Biochemist: Which surface does this nanobody cover on its target, L-rhamnose mutarotase from an Acidobacteriota bacterium?

The target: MSKTYNIKRFGNVIELKADKLEEYKALHSDSHPGVRHLLTKHNIKNYSIFLHQFDDGKYFLFSYFEYVGLDFDRDMEQLKTDPENQRWWELTDPCQIPLKNRQPDEQWSQMEEVYHND

The starting binder: QVQLQESGGGLVQAGGSLRLSCAASGSIAKLSEAGWYRQAPGKQRELVAAIIRNGVIDYANSVKGRFTISRDNAANTVYLQMNSLKPEDTAVYYCNVRKAFSPFGADVYWGQGTQVTVSS

The two are predicted to dock like this:
Amino acid sequence: MSKTYNIKRFGNVIELKADKLEEYKALHSDSHPGVRHLLTKHNIKNYSIFLHQFDDGKYFLFSYFEYVGLDFDRDMEQLKTDPENQRWWELTDPCQIPLKNRQPDEQWSQMEEVYHND
Amino acid sequence: QVQLQESGGGLVQAGGSLRLSCAASGSIAKLSEAGWYRQAPGKQRELVAAIIRNGVIDYANSVKGRFTISRDNAANTVYLQMNSLKPEDTAVYYCNVRKAFSPFGADVYWGQGTQVTVSS
């Protein structure tokens, strides 16, 4: 009998500062574990980040992840206070440019899901 | 928790200038963003200007060239110099700071606001 998860899906977008392109890629290389274990611990799975350069030369990051936990707010609070996550964010935050139309509490802008197929 | 206190608002004639200050109760140097929003009666709160941690400065199109945001990390203060003020700049101006802790979340702190009224 398979276990059924209550999966919540997130798609997100942010601009990448152009002079941080190589630094950002290096931080997320397979040889750099980052905070992958913290993401798993806090019920984040299938996390992918995609990079695209648009015609005006700007770079954007598009991410997808799934939350499979029971208490998102508690998981996020524990991430916020984890010193390893705090050190990680000190490295990645300077690489990113939030979108002009961001909500005040957004770093990455959450995109509307308009289609899903299992 | 960061507490913010705005000052420098008031009544000014069109074409005039004001300088807003936002004093923070703690260090602003490592925050993801510090900035100014405004809200006119019957309108939603909108971004005016922000300093992003990596040095990028973001202005609303309606204020670009007239307003200048700056910060003094040693004094934990954010400033908004407003020149060439127009009646449509009339609003309550709110200072905010943001500290991201993941791609999916950030803590946001707001000041209480300071009124700017531009008479024609």
């Amino acid at each position: 009998m398979s276990k059924t998860y209550n999966i919540k899906r997130f798609g997100n977008v942010i601009e990448l500062k152009a002079d941080k392109l190589e630094e950002y890629k290096a931080l997320h290389s397979d040889s750099h574990p980052g905070v992958r274990h913290l993401l798993t611990k806090h019920n984040i799975k299938n996390y992918s980040i995609f990079l695209h350069q648009f015609d005006d030369g700007k770079y954007f990051l598009f991410s997808y992840f799934e939350y499979v936990g029971l208490d998102f707010d508690r998981d996020m609070e524990q991430l916020k206070t984890d010193p390893e996550n705090q050190r990680w964010w000190e490295l990645t935050d300077p690489c990113q440019i939030p979108l002009k139309n961001r909500q005040p509490d957004e770093q990455w802008s959450q995109m509307e899901e308009v289609y899903h197929n299992d | 928790q960061v507490q913010l206190q705005e000052s420098g608002g008031g009544l000014v004639q069109a074409g005039g200038s004001l300088r807003l200050s936002c004093a923070a109760s703690g260090s602003i140097a490592k925050l993801s963003e510090a900035g100014w929003y405004r809200q006119a009666p019957g309108k939603q709160r909108e971004l005016v200007a922000a300093i992003i941690r990596n040095g990028v400065i973001d202005y609303a199109n309606s204020v670009k060239g007239r307003f200048t945001i700056s910060r003094d990390n040693a004094a934990n203060t954010v400033y908004l110099q407003m020149n060439s003020l127009k009646p449509e700049d009339t609003a309550v101006y709110y200072c905010n700071v943001r500290k991201a802790f993941s791609p999916f979340g950030a803590d946001v702190y707001w000041g209480q606001g300071t009124q700017v009224t531009v008479s024609s």

Structural biologist: It covers a loop-rich stretch from target Pro94 to Trp108, and a hydrophobic patch around target Phe65, Met76 and Leu79. Every structure and outcome here is a computed prediction, not a lab result. Numbering is sequential along each chain, with no antibody scheme.

Biochemist: In the binder, what is the impact of asparagine 54 to aspartate with serine 102 to methionine?

Structural biologist: Asn54, in CDR2, hydrogen-bonds to the backbone of target Pro94 and Gln96; Ser102, in CDR3, grazes target Trp89 and Gln107. The predicted impact is strongly negative. No reliable complex emerges, so neither substitution can be singled out.

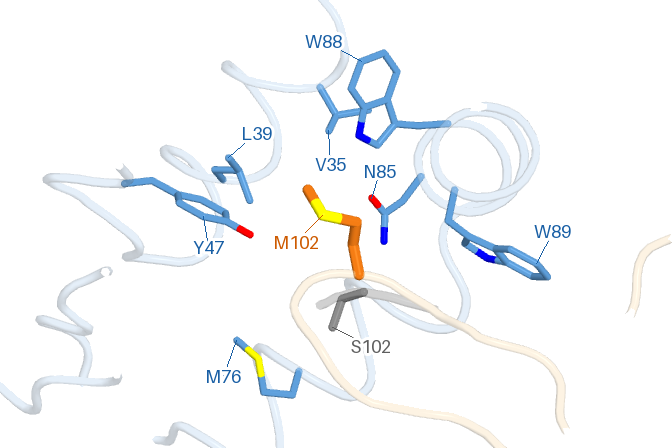
Serine 102 to methionine, old side chain gray and new orange, with target residues including Met76 and Trp89 in blue. Here and below, any dashes link polar atoms that lie close in one sampled model; the text goes by what most predictions agree on, which may be fewer bonds.

Biochemist: Is predicted binding stronger or weaker with arginine 53 to asparagine, asparagine 54 to valine and phenylalanine 101 to arginine?

Structural biologist: Arg53 forms a salt bridge with target Glu90, Asn54 bonds to target backbone, and Phe101 rests against target Lys80. Much weaker, the prediction says, with no dependable placement. Losing the bridge and putting arginine beside lysine could both hurt.

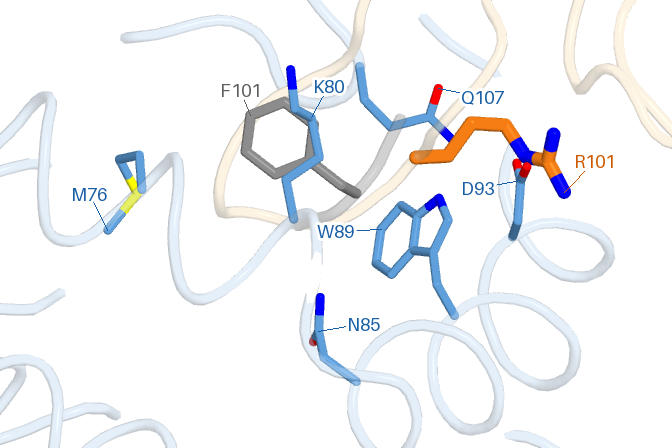
Phenylalanine 101 to arginine, overlaid on the starting pose, near target Lys80 and Trp89.

Biochemist: Give me a call on phenylalanine 101 to leucine with valine 108 to isoleucine: keep, cut or indifferent?

Structural biologist: Phe101 meets target Lys80, and Val108 lies against target Pro104 and Asp105. Cut; predicted binding worsens sharply and the docking is uncertain. Both substitutions stay hydrophobic, so shape may matter.

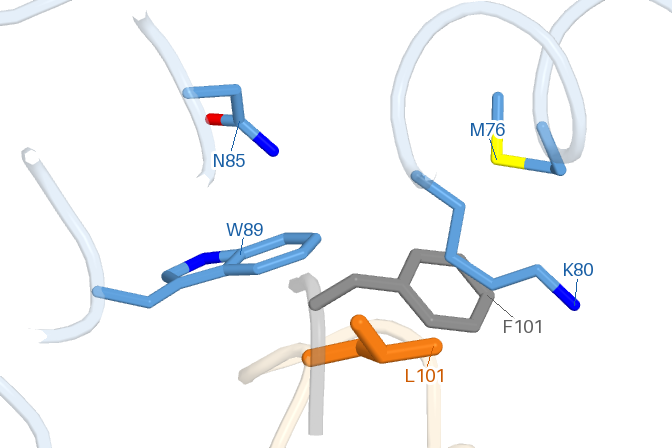
Phenylalanine 101 to leucine, near target Met76, Lys80 and Trp89.

Biochemist: Is weaker binding predicted for serine 32 to aspartate, alanine 100 to proline and phenylalanine 101 to leucine?

Structural biologist: Ser32, in CDR1, brushes target Asp93 and Gln107; Ala100 and Phe101 contact target Gln107 and Lys80, respectively. Yes, far weaker binding is expected, without a credible complex. Neighboring aspartates might repel, and proline might distort CDR3.

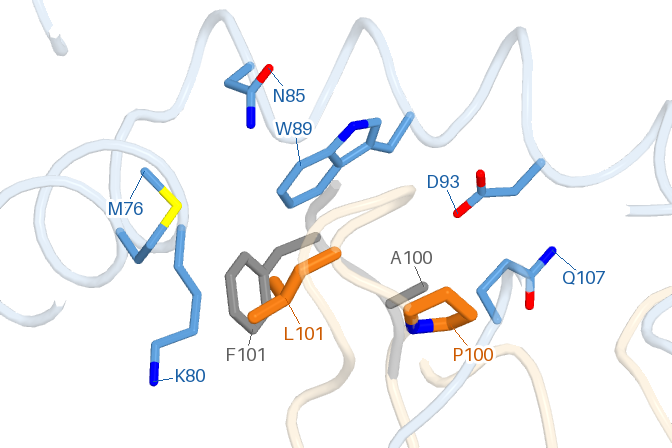
Phenylalanine 101 to leucine and alanine 100 to proline, near target Lys80 and Gln107.

Biochemist: Evaluate phenylalanine 101 to methionine with alanine 106 to lysine.

Structural biologist: Phe101 leans on target Lys80, and Ala106 on target Asp105. The variant is predicted to fall far below its parent, the best design so far. Lysine might seem suited to that aspartate, but no trustworthy structure supports the pairing.

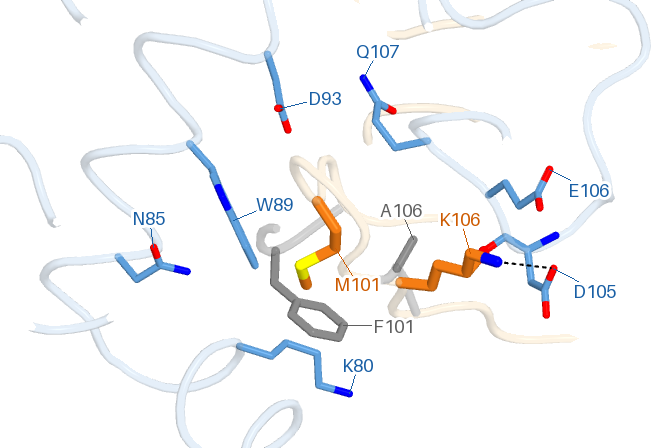
Phenylalanine 101 to methionine and alanine 106 to lysine, near target Lys80 and Asp105.

Biochemist: Are asparagine 54 to glutamate, arginine 98 to glutamate and serine 102 to arginine expected to give the target a stronger partner?

Structural biologist: Asn54 and Arg98 both bond to target backbone, with Arg98 near the like-charged target Arg102; Ser102 skims target Trp89. No, a much weaker one is predicted, with its placement unresolved. Any relief of charge repulsion is apparently outweighed.

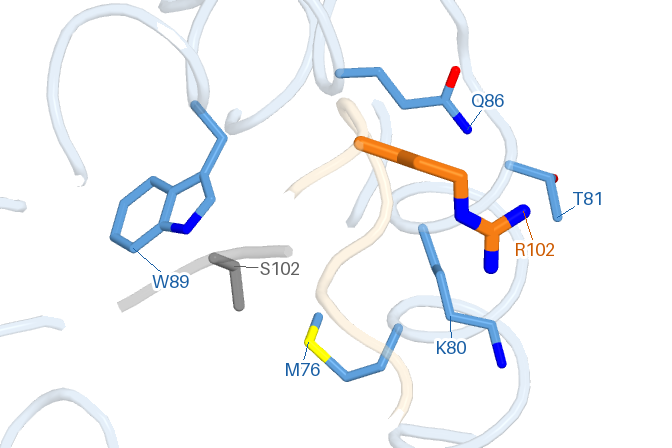
Serine 102 to arginine, overlaid on the parent's pose, near target Lys80 and Trp89.

Biochemist: How would you describe the impact of serine 32 to threonine, arginine 53 to phenylalanine and aspartate 58 to serine?

Structural biologist: Ser32 lightly touches target Asp93, Arg53 pairs with target Glu90, and Asp58 with target Lys100 and Arg102. Very negative, by prediction, with no settled complex. Removing salt bridges from both CDR2 positions may be too costly.

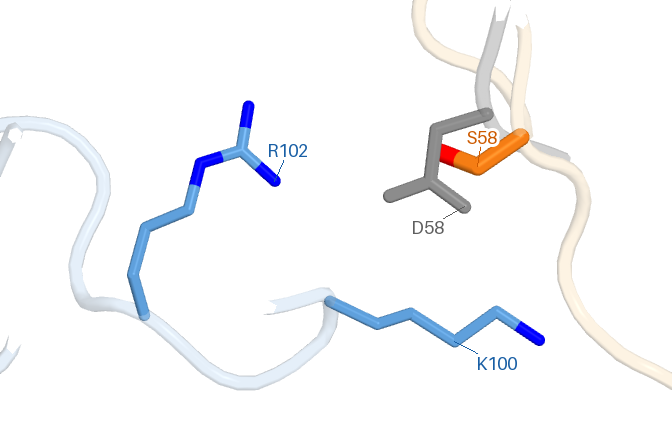
Aspartate 58 to serine, near target Lys100 and Arg102.

Biochemist: Is modelled binding stronger or weaker with arginine 53 to glycine, aspartate 58 to tyrosine and phenylalanine 101 to tyrosine?

Structural biologist: Arg53 and Asp58 make those same bridges, and Phe101 contacts target Lys80. Much weaker, as modelled. The arrangement is unreliable, though glycine leaves nothing to pair with target Glu90 and could loosen CDR2.

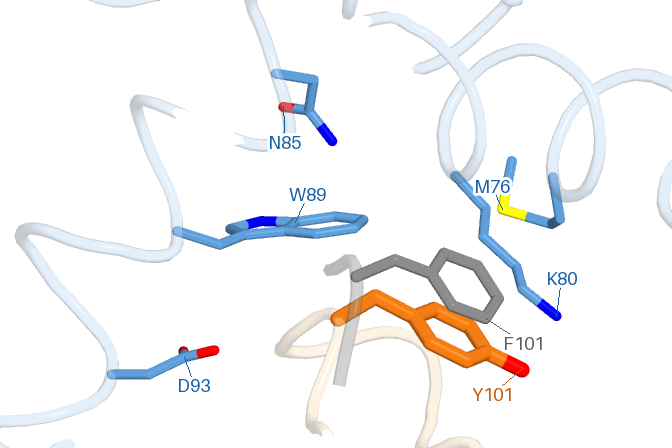
Phenylalanine 101 to tyrosine, near target Lys80, Asn85 and Trp89.

Biochemist: Keep, cut or indifferent: asparagine 54 to alanine with aspartate 58 to glutamine?

Structural biologist: Asn54 sits against target Lys17 and Pro94, bonding to nearby backbone; Asp58 bridges to target Lys100 and Arg102. Keep; predicted binding improves, and this becomes the parent.

Ala54 still touches target Pro94, and its backbone bonds to target Lys17. Gln58 lies along target Lys100 and hydrogen-bonds to target Arg102 and the Pro98 backbone. Binder Asn61 gains a bond to target Lys100, while binder Val56 loses target Lys17. Glutamine's longer side chain both donates and accepts hydrogen bonds, which may suit this loop, but neither substitution is isolated.

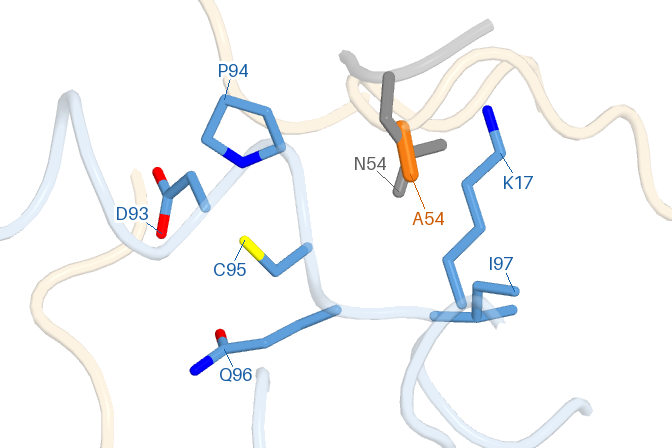
Asparagine 54 to alanine, near target Lys17 and Pro94.

Biochemist: Is poorer binding expected from alanine 54 to asparagine, arginine 98 to leucine and phenylalanine 101 to tyrosine?

Structural biologist: Ala54 contacts target Lys17 and Pro94. Arg98 bonds to target Gln107 and the Glu106 backbone, close to target Arg102, and Phe101 touches target Lys80 and Trp89. No, better binding is expected, and all three carry forward.

Asn54 recovers its bonds to target backbone, Leu98 rests on target Asp105, and Tyr101's backbone bonds to target Asn85 and Trp89. Binder Phe104 gains target Tyr47, though binder Ala106 loses a backbone bond to target Asp105. Removing a positive charge near target Arg102 plausibly contributes.

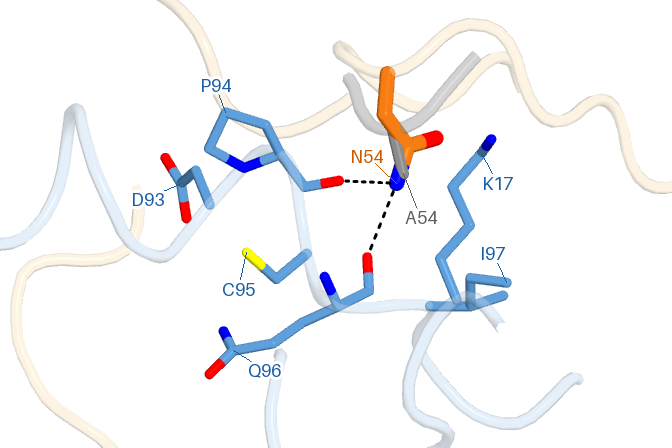
Alanine 54 to asparagine, near target Lys17, Pro94 and Gln96.

Biochemist: Evaluate glutamine 58 to glutamate, tyrosine 101 to valine and proline 103 to asparagine.

Structural biologist: Gln58 bonds to target Pro98 and Arg102, Tyr101 meets target Lys80, and Pro103 meets target Trp108. The variant is predicted to underperform badly, with no convincing fit. Losing both rings may cost CDR3 its packing and shape.

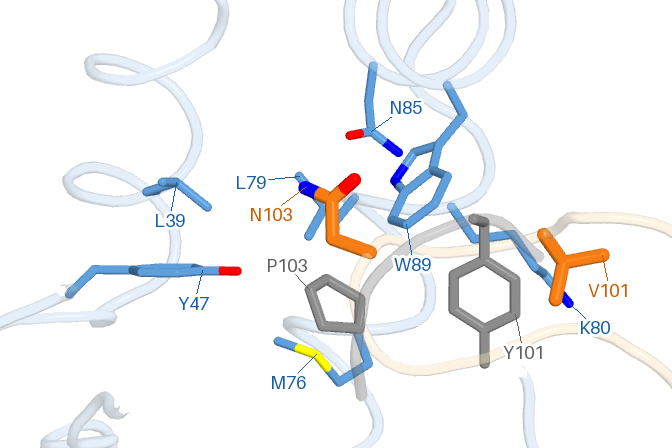
Proline 103 to asparagine and tyrosine 101 to valine, overlaid on the parent's pose, near target Met76 and Lys80.

Biochemist: Is asparagine 54 to phenylalanine with phenylalanine 104 to leucine expected to make a stronger partner?

Structural biologist: Asn54 holds target backbone, and Phe104 nestles among target Ile44, Tyr47, Phe65, Met76 and Leu79. No, a far weaker one is predicted, its position uncertain. Leucine may underfill that patch with nothing to compensate, or phenylalanine may crowd CDR2.

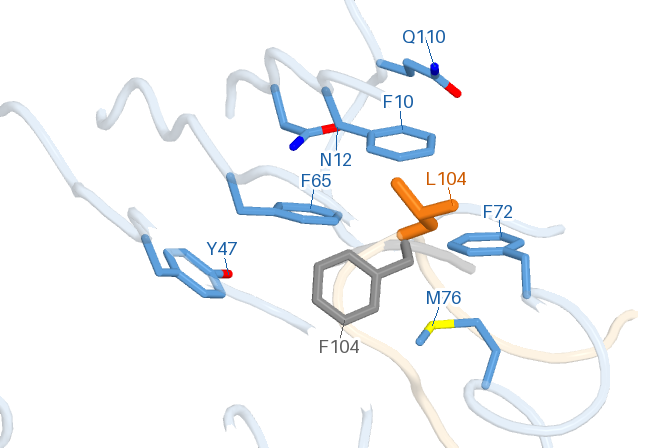
Phenylalanine 104 to leucine, near target Tyr47, Phe65 and Met76.

Biochemist: What is the impact of arginine 53 to threonine, valine 56 to threonine and leucine 98 to proline?

Structural biologist: Arg53 now pairs with target Glu90 and Asp93, Val56 touches target Lys17 and Ile97, and Leu98 touches target Asp105. Strongly negative, as computed, with no clear docking. Threonine cannot form salt bridges, and proline could disturb the base of CDR3.

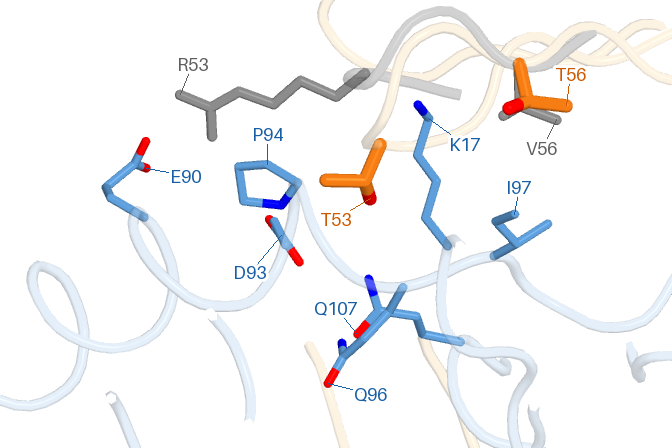
Arginine 53 to threonine and valine 56 to threonine, overlaid on the parent's pose, near target Glu90 and Ile97.

Biochemist: Is glutamate 33 to tryptophan with glutamine 58 to glutamate modelled as stronger or weaker than the parent?

Structural biologist: Glu33 forms a salt bridge with target Arg102; Gln58 bonds to that arginine and target Pro98. Far weaker in the prediction, which offers no dependable contacts. Tryptophan forfeits the bridge, and glutamate cannot donate a hydrogen bond to backbone; either could matter.

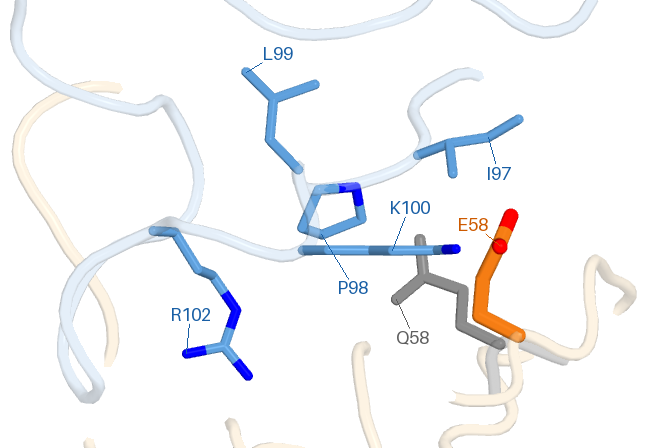
Glutamine 58 to glutamate, near target Pro98, Lys100 and Arg102.

Biochemist: Your call on tyrosine 59 to leucine with valine 108 to threonine?

Structural biologist: Tyr59's backbone bonds to target Lys100, and Val108 rests against target Asp105. Cut; predicted binding worsens, though less drastically. Leu59 keeps the backbone bond, but Thr108 only grazes target Pro104 and Asp105. Binder Lys64 comes near target Lys100, and binder Tyr101 loses its bond to target Asn85. Looser packing and charge repulsion may explain the decline.

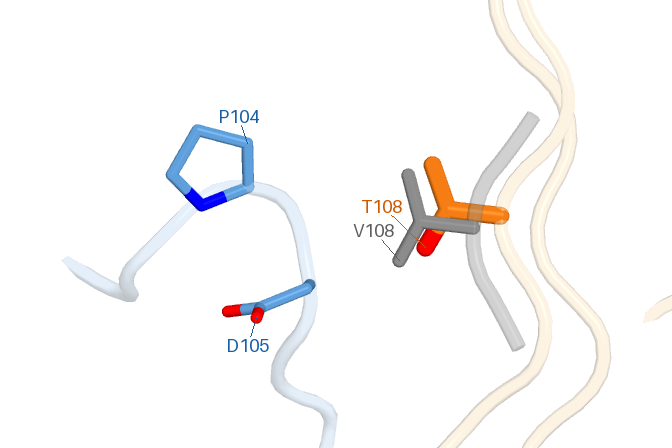
Valine 108 to threonine, near target Pro104 and Asp105.

Biochemist: Is weaker binding expected with arginine 53 to tyrosine, leucine 98 to isoleucine and tyrosine 101 to arginine?

Structural biologist: Arg53 bridges to target Glu90 and Asp93, Leu98 meets target Asp105, and Tyr101 meets target Lys80. Yes, much weaker binding is predicted, with no reliable geometry. Moving positive charge from an acidic neighborhood to a lysine's is probably unfavorable.

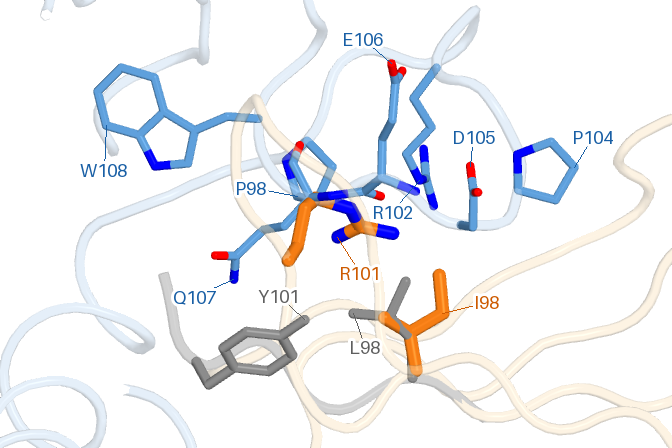
Tyrosine 101 to arginine and leucine 98 to isoleucine, overlaid on the parent's pose, with target Arg102, Asp105 and Gln107.

Biochemist: Evaluate phenylalanine 104 to arginine with aspartate 107 to glutamate.

Structural biologist: Phe104 occupies the hydrophobic patch, and Asp107 pairs with target Lys80. The variant is predicted to trail the parent by far and cannot be placed with confidence. Burying a charge in that patch is a plausible cost.

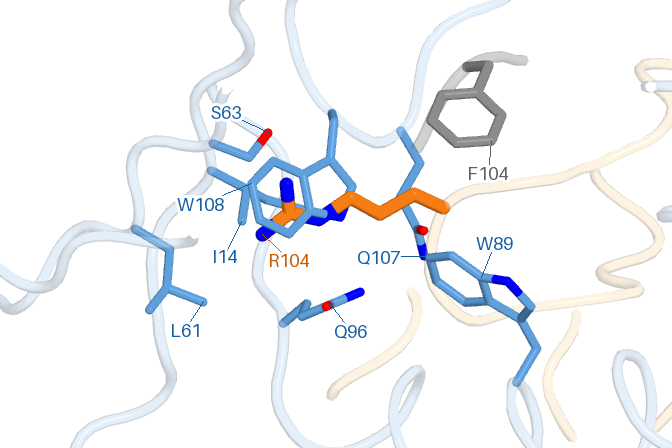
Phenylalanine 104 to arginine, overlaid on the parent's pose, near target Trp89 and Trp108.

Biochemist: Are tyrosine 101 to phenylalanine, proline 103 to tryptophan and phenylalanine 104 to valine expected to give a stronger partner?

Structural biologist: Tyr101 contacts target Lys80, Asn85 and Trp89, Pro103 touches target Trp108, and Phe104 covers the hydrophobic patch. Yes, a stronger partner is predicted, and it becomes the parent.

Trp103 takes over target Ile44, Tyr47, Phe65, Met76 and Leu79, hydrogen-bonds to that tyrosine and still reaches target Trp108. Val104 lies against target Met76, Lys80 and Trp89, with Phe101 also touching the latter two. Binder Ser102 gains contact with target Trp89 and bonds to target Gln107 and Trp108. However, binder Ser32 and Arg53 lose their bonds to target Asp93, and binder Asn54 leaves target Lys17. The substitutions may cooperate, with valine making room for a larger ring that offers both packing and a hydrogen bond.

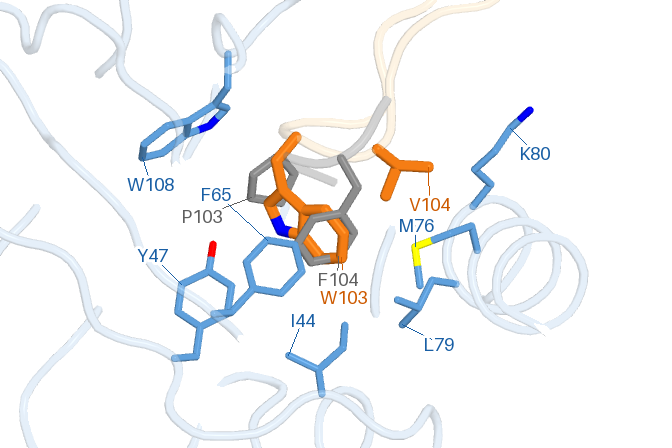
Proline 103 to tryptophan and phenylalanine 104 to valine, near target Tyr47, Phe65, Met76 and Trp108.

Biochemist: What is the impact of alanine 50 to threonine, isoleucine 52 to threonine and leucine 98 to glutamine?

Structural biologist: Ala50 brushes target Arg102, Ile52 sits on target Pro98, and Leu98 now just reaches target Pro104. Strongly negative, by prediction, with no trustworthy complex. All three add polarity, perhaps weakening nonpolar contact with the target's loop.

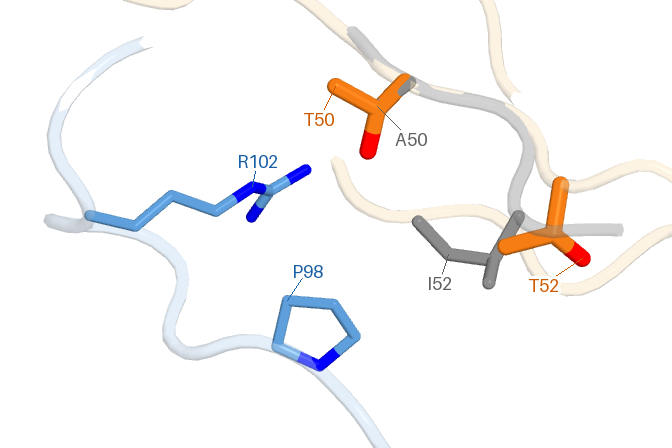
Isoleucine 52 to threonine and alanine 50 to threonine, overlaid on the parent's pose, near target Pro98 and Arg102.

Biochemist: Which design is best overall?

Structural biologist: The one carrying aspartate 58 to glutamine, arginine 98 to leucine, proline 103 to tryptophan and phenylalanine 104 to valine. Its interface is confidently modelled, and its predicted binding is far better than the starting design's.

Its sequence: QVQLQESGGGLVQAGGSLRLSCAASGSIAKLSEAGWYRQAPGKQRELVAAIIRNGVIQYANSVKGRFTISRDNAANTVYLQMNSLKPEDTAVYYCNVLKAFSWVGADVYWGQGTQVTVSS

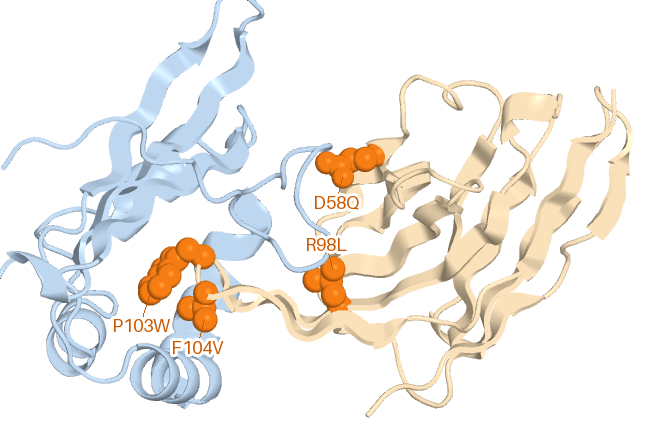
The whole final complex, target pale blue and binder pale orange, with side chains that differ from the start as orange spheres.

Biochemist: So what does this target want from a binder?

Structural biologist: The predictions favor a large aromatic in the hydrophobic patch, best supplied by binder Trp103 beside a smaller Val104. They also favor phenylalanine or tyrosine at binder position 101, glutamine at 58 for hydrogen bonding, and uncharged leucine at 98. Position 54 accommodates asparagine or alanine.

The favored designs retain salt bridges from binder Glu33, Arg53 and Asp107 to target Arg102, Glu90 and Lys80, respectively, along with nonpolar contacts from binder Ile52, Val56 and Val108.

Because the substitutions come in groups, individual preferences remain inferences. Still, the predictions argue against breaking those bridges, replacing the ring at binder position 101, putting glutamate at 58, making the nonpolar contacts polar, or pushing charge into the hydrophobic patch.